Designing a minibinder against outer membrane protein P6

The target is the bacterial outer membrane protein P6. Its site combines a helical surface, where hydrophobic and charged side chains mix, with an adjoining loop.

Target sequence: MSERYGPTLAVQPSRPSAYILYFETGGNVLTAESTVALKALRTEIAERPASEVLVIGHTDRVGSVDGNDKLSLKRAELIRGVLIESGVDAGKLETIGRGERDPLVPTADEVDEPRNRRVEINVR

Starting binder, 63 residues: SSLLDRIRDLIRQMSGEDAEFASGSFRLFLLNIPEVDDEAQARKLMEQFYGVMEALLEENRNQ

The binder's second helix lies against target helical residues including L38, K39, V82 and E85. Its third helix runs from the target loop around G26 and V29 to target K39. All structures and changes in binding described here are computed predictions, not measurements. Mutations always refer to the binder.

1. Problem: Is F49->Y/E59->Y a predicted upgrade over the starting design? Solution: No, it's a large downgrade. In the third helix, F49 grazes target V29, while E59 rests on target V36 and forms a salt bridge with K39. The variant has no reliable pose. Losing the charge pair may contribute, but the two tyrosines cannot be judged separately.

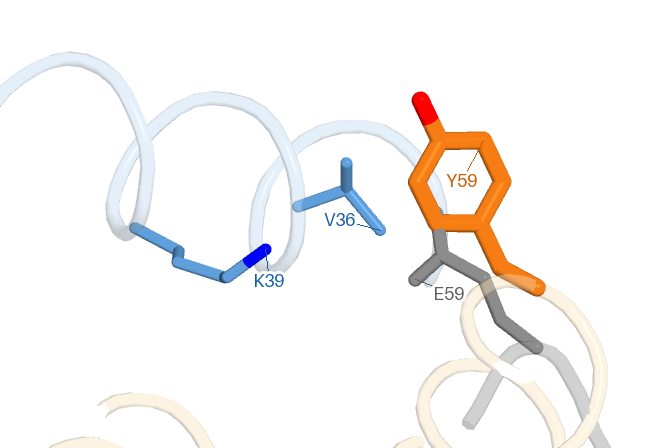
E59->Y beside target V36 and K39, with the old side chain gray, the new one orange and target residues blue. Dashes in these pictures mark polar contacts in a single prediction; a bond that most other predictions lack is treated as absent in the text.

2. Problem: Label F21->Y/N32->D as a predicted gain, loss or neutral for binding. Solution: A large loss. In the second helix, F21 nestles among target T35, L38, K39 and R42, while N32 brushes target N28 and K74. No dependable complex emerges, perhaps because tyrosine's hydroxyl is costly to bury.

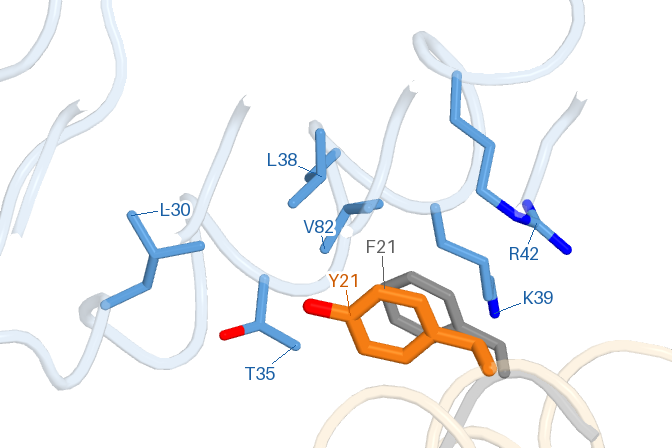
F21->Y overlaid on the earlier pose, near target T35, L38, K39 and R42.

3. Problem: State whether F21->Y/L28->H is favourable or unfavourable for modelled binding. Solution: Strongly unfavourable. L28, in the second helix, lies against target G81, V82 and E85. Both mutations add polarity to hydrophobic contacts, which may be why the binder's placement becomes uncertain.

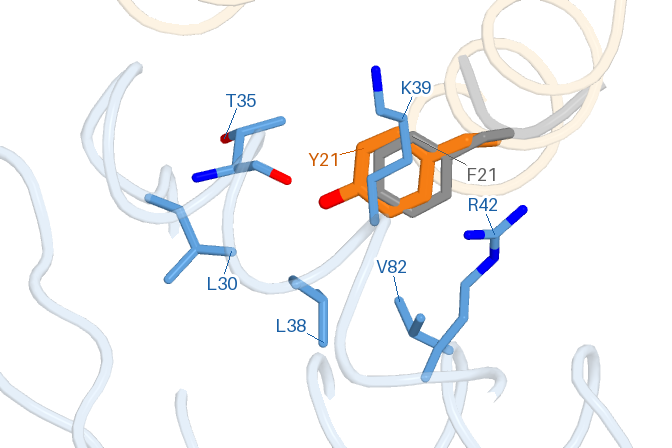
F21->Y on the earlier pose, with target L38, K39 and V82.

4. Problem: Which way does predicted affinity move with D18->N/E59->D? Solution: Sharply downward. Binder D18 and E59 pair with target K39 from separate helices. One acid is neutralised and the other shortened, plausibly loosening their shared hold on the lysine, though no trustworthy pose shows this.

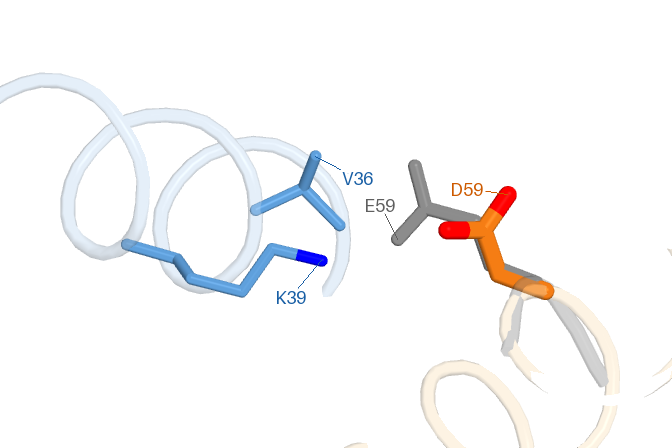
E59->D superimposed on the earlier pose, beside target V36 and K39.

5. Problem: Is L45->V/E59->N an expected upgrade over the running best? Solution: No, it's a large downgrade. In the third helix, V45 skims target G26, G27 and V29 just as leucine does. N59 loses the contacts with target V36 and K39, the likelier cause, even though binder F49 now settles against target V29.

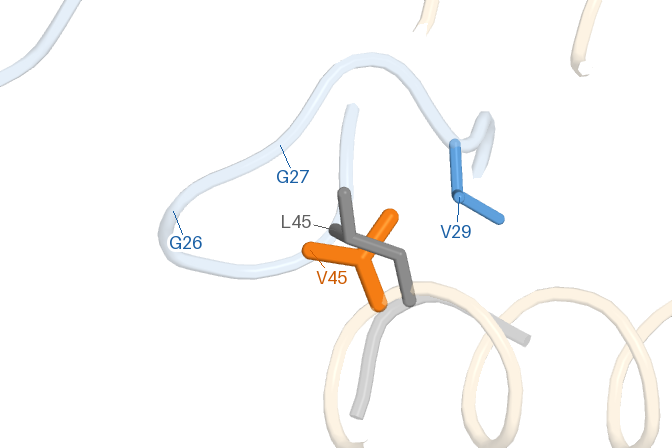
L45->V beside target G26, G27 and V29.

6. Problem: Is E17->Q/E59->Q a gain, a loss or neutral for computed binding? Solution: A large loss, with no settled pose. Binder E17 only grazes target R42, whereas E59 pairs with target K39. Glutamine keeps glutamate's size, so the missing negative charge is the natural suspect.

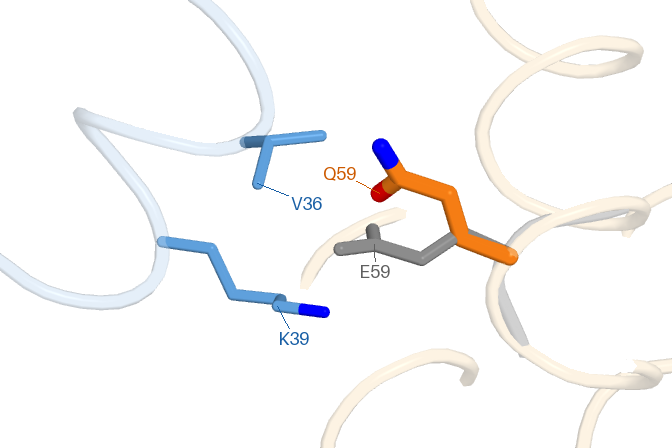
E59->Q laid over the earlier pose, with target V36 and K39.

7. Problem: State whether N32->D/E59->D is favourable or unfavourable for predicted binding. Solution: Favourable, and both mutations enter the running best. D32 turns a glancing contact with target N28 into a hydrogen bond, D59 keeps target V36 and the K39 salt bridge, and binder L28 gains packing against target L78. Each mutation has appeared in a losing pair, which casts suspicion on their earlier partners, F21->Y and D18->N.

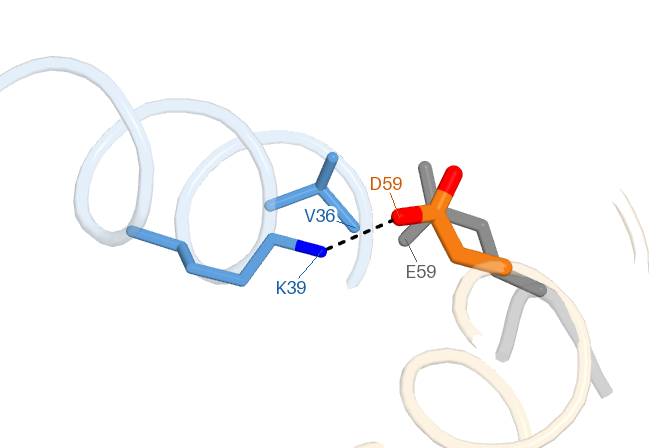
E59->D next to target V36 and K39.

8. Problem: Which direction does modelled affinity take with L28->A/Q48->W? Solution: Steeply downward. L28 covers target L78, G81 and V82. Q48, in the third helix, meets target E24 and V29 and hydrogen-bonds to the T25 backbone. The variant cannot be placed reliably; alanine may leave a gap, and tryptophan may crowd the loop.

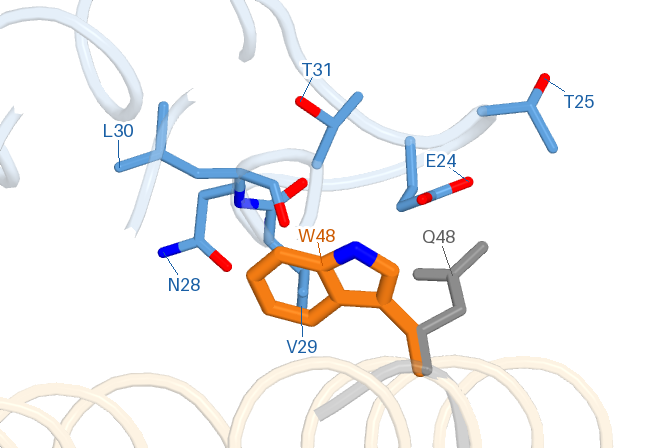
Q48->W on the earlier pose, near target E24, T25 and V29.

9. Problem: Is F21->W/L56->E a predicted upgrade over the running best? Solution: No, it's a large downgrade, without a dependable pose. Both F21 and the third helix's L56 lean on target K39. Glutamate could in principle pair with that lysine, but it gives up leucine's nonpolar surface, and tryptophan may be too large for F21's niche.

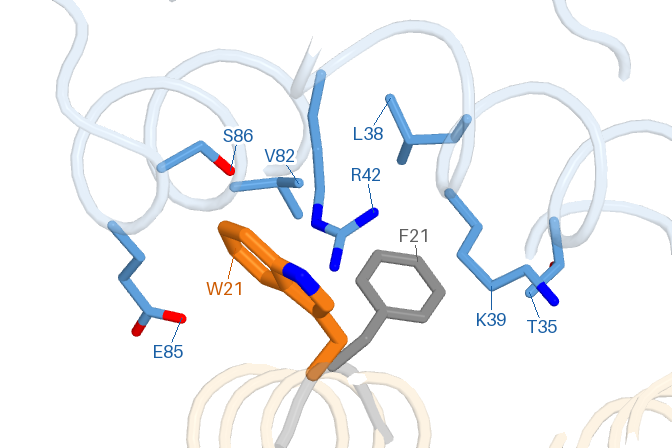
F21->W overlaid on the earlier pose, among target L38, K39, R42 and V82.

10. Problem: Label Q41->E/F49->W as gain, loss or neutral for expected binding. Solution: A large loss. Q41, in the third helix, hydrogen-bonds to the backbone of target G26, and F49 lightly meets target V29. Glutamate lacks glutamine's donor group and tryptophan adds bulk, so either might explain why no clear pose remains.

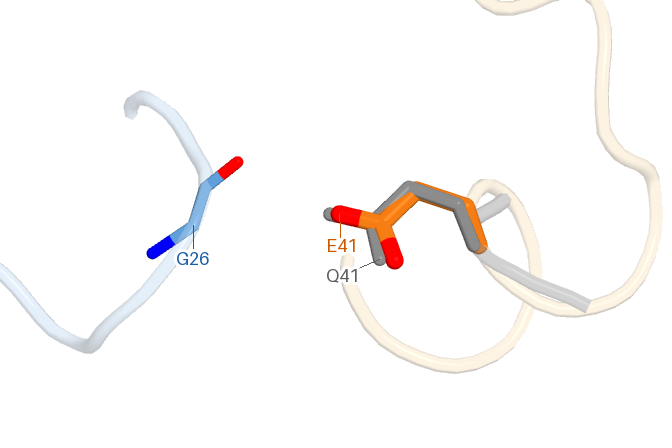
Q41->E on the earlier pose, beside target G26.

11. Problem: Is F21->M/L28->D favourable or unfavourable for computed binding? Solution: Strongly unfavourable, with the binder's position unresolved. Methionine replaces the ring against target L38 with a flexible chain, while aspartate puts a charge where leucine meets target L78 and V82. Both plausibly weaken hydrophobic packing.

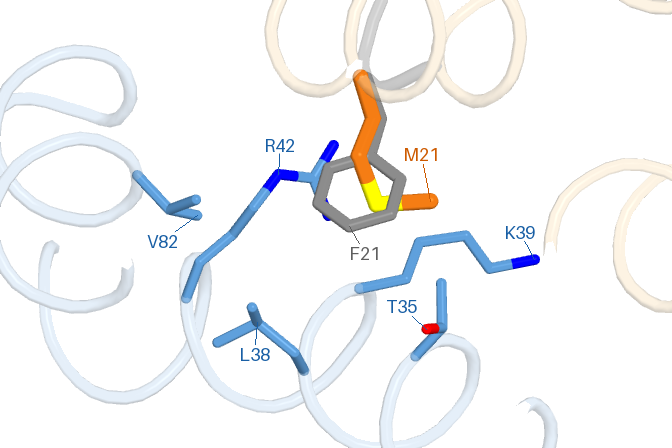
F21->M superimposed on the earlier pose, with target T35, L38, K39 and R42.

12. Problem: Which way does predicted affinity move with L45->E/A55->V? Solution: Upward, and both mutations join the running best. Light contacts along the third helix become real packing: E45 against target G27 and V29, and V55 against target A32. E45 forms no salt bridge with the target, so a closer fit seems the likely reason, though neither mutation can take sole credit.

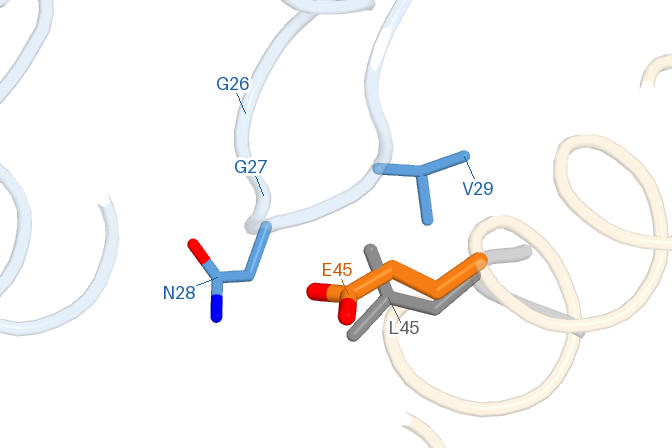
L45->E beside target G26, G27, N28 and V29.

13. Problem: Is S25->V/E45->L a modelled upgrade over the running best? Solution: No, it's a large downgrade, and no reliable pose emerges. Restoring leucine removes the glutamate that fits against target G27 and V29. S25 has no lasting target contact, but a branched valine there might disturb the second helix.

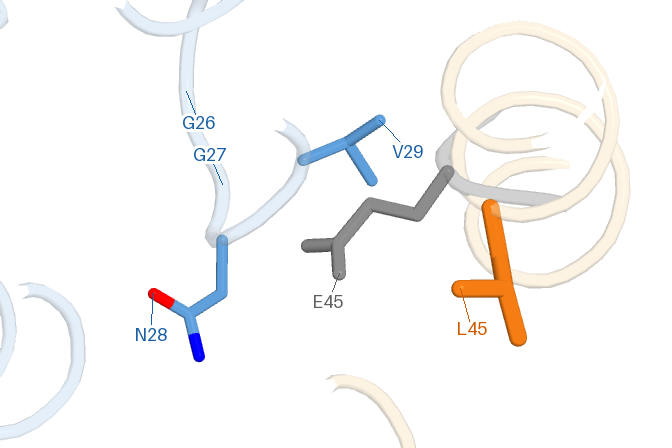
E45->L laid over the earlier pose, near target G27 and V29.

14. Problem: Label F21->I/E45->Q as gain, loss or neutral for predicted binding. Solution: A large loss. I21 keeps target L38 and K39 but loses T35 and R42, and Q45 only skims the loop. Binder D18, Q48 and V52 also lose packing. New salt bridges from binder E17 and E20 to target R42 apparently cannot offset the looser fit.

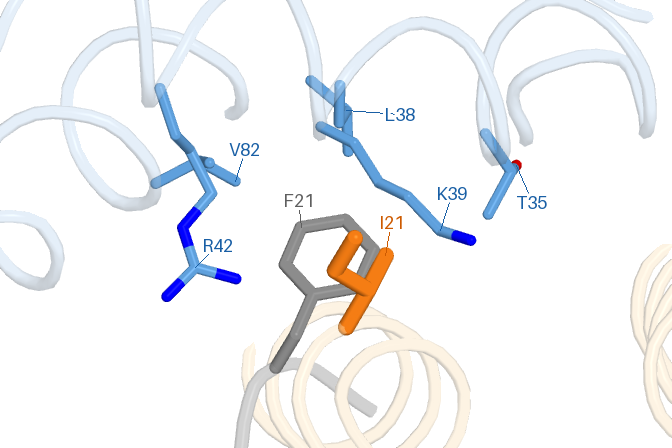
F21->I among target T35, L38, K39 and R42.

15. Problem: State whether G24->A/A42->R is favourable or unfavourable for expected binding. Solution: Unfavourable. In the second helix, A24 rests on target E85, which glycine only grazes; binder position 42 makes no steady target contact either way. Binder E35 gains a salt bridge to target K74, but L28 loses target L78 and L56 trades target K39 for T35. The lost packing may outweigh the gains.

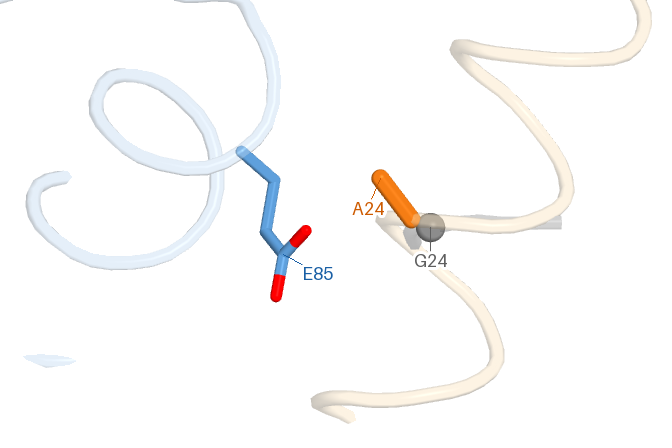
G24->A beside target E85.

16. Problem: Which direction does computed affinity take with R27->Q/F29->M? Solution: Sharply downward. In the second helix, R27 forms a salt bridge with target E85 and F29 lies against target V29. Removing the charge, the ring or both may explain why the variant finds no convincing pose.

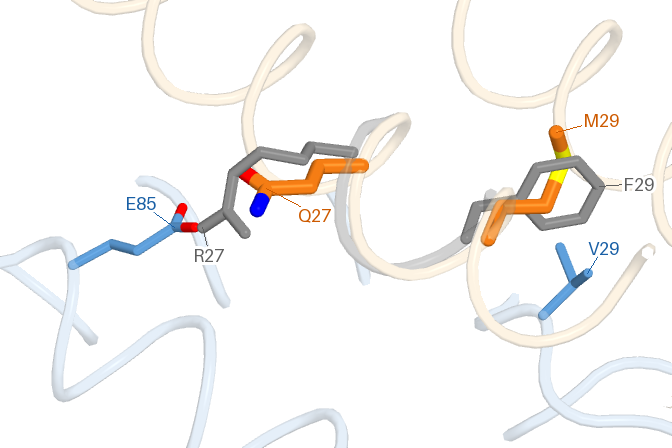
R27->Q/F29->M on the earlier pose, with target V29 and E85.

17. Problem: Is L28->V/L31->R a predicted upgrade over the running best? Solution: No, it's a large downgrade. R31 pairs with target E85, whereas L31 has no steady contact, but the shorter V28 keeps only target G81 and V82, losing L78. The binder shifts, and its E45 and L56 lose packing against target G27 and K39 respectively. Added charge pairing again seems a poor trade for fit.

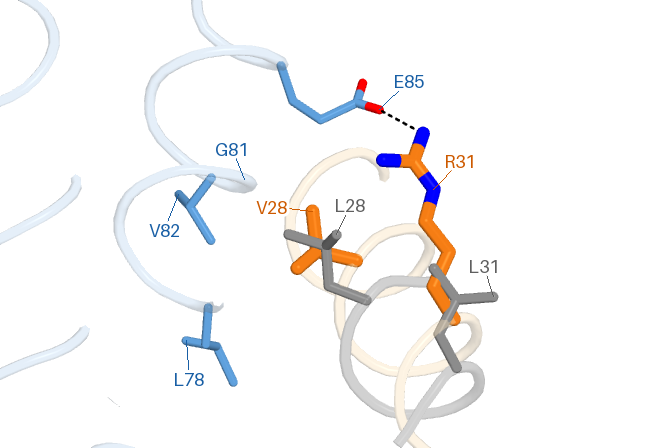
L28->V/L31->R near target L78, G81, V82 and E85.

The best design overall is design 12, carrying N32->D/L45->E/A55->V/E59->D. It is predicted to bind far better than the start, with a confidently modelled interface.

Final sequence: SSLLDRIRDLIRQMSGEDAEFASGSFRLFLLDIPEVDDEAQARKEMEQFYGVMEVLLEDNRNQ

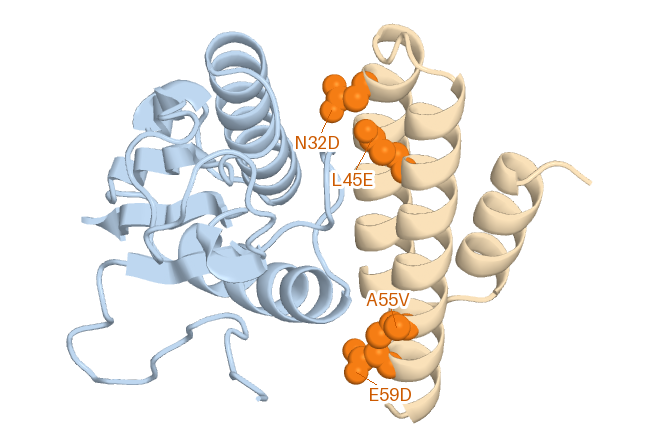
The final complex, with the target pale blue, the binder pale orange and side chains that differ from the start as orange spheres.

What does P6 want from a binder? The predictions favour hydrophobic anchors on the second helix: phenylalanine at 21 against target T35, L38, K39 and R42, leucine at 28 reaching target L78, G81 and V82, and phenylalanine at 29 on target V29. Around these, they favour acids at binder positions 18 and 59 for target K39, and arginine at 27 for target E85. Aspartate suits binder position 32, though its hydrogen bond is not among the final design's main contacts.

Along the third helix, they favour long polar side chains, Q41, E45 and Q48, against the target loop, followed by nonpolar V52, V55 and L56 against the target helix. Because mutations come in pairs, these individual preferences remain inferences. The predictions argue against replacing binder F21, shortening L28 or making it polar, neutralising the acids around target K39, putting tryptophan beside the loop, and gaining salt bridges at the expense of packing.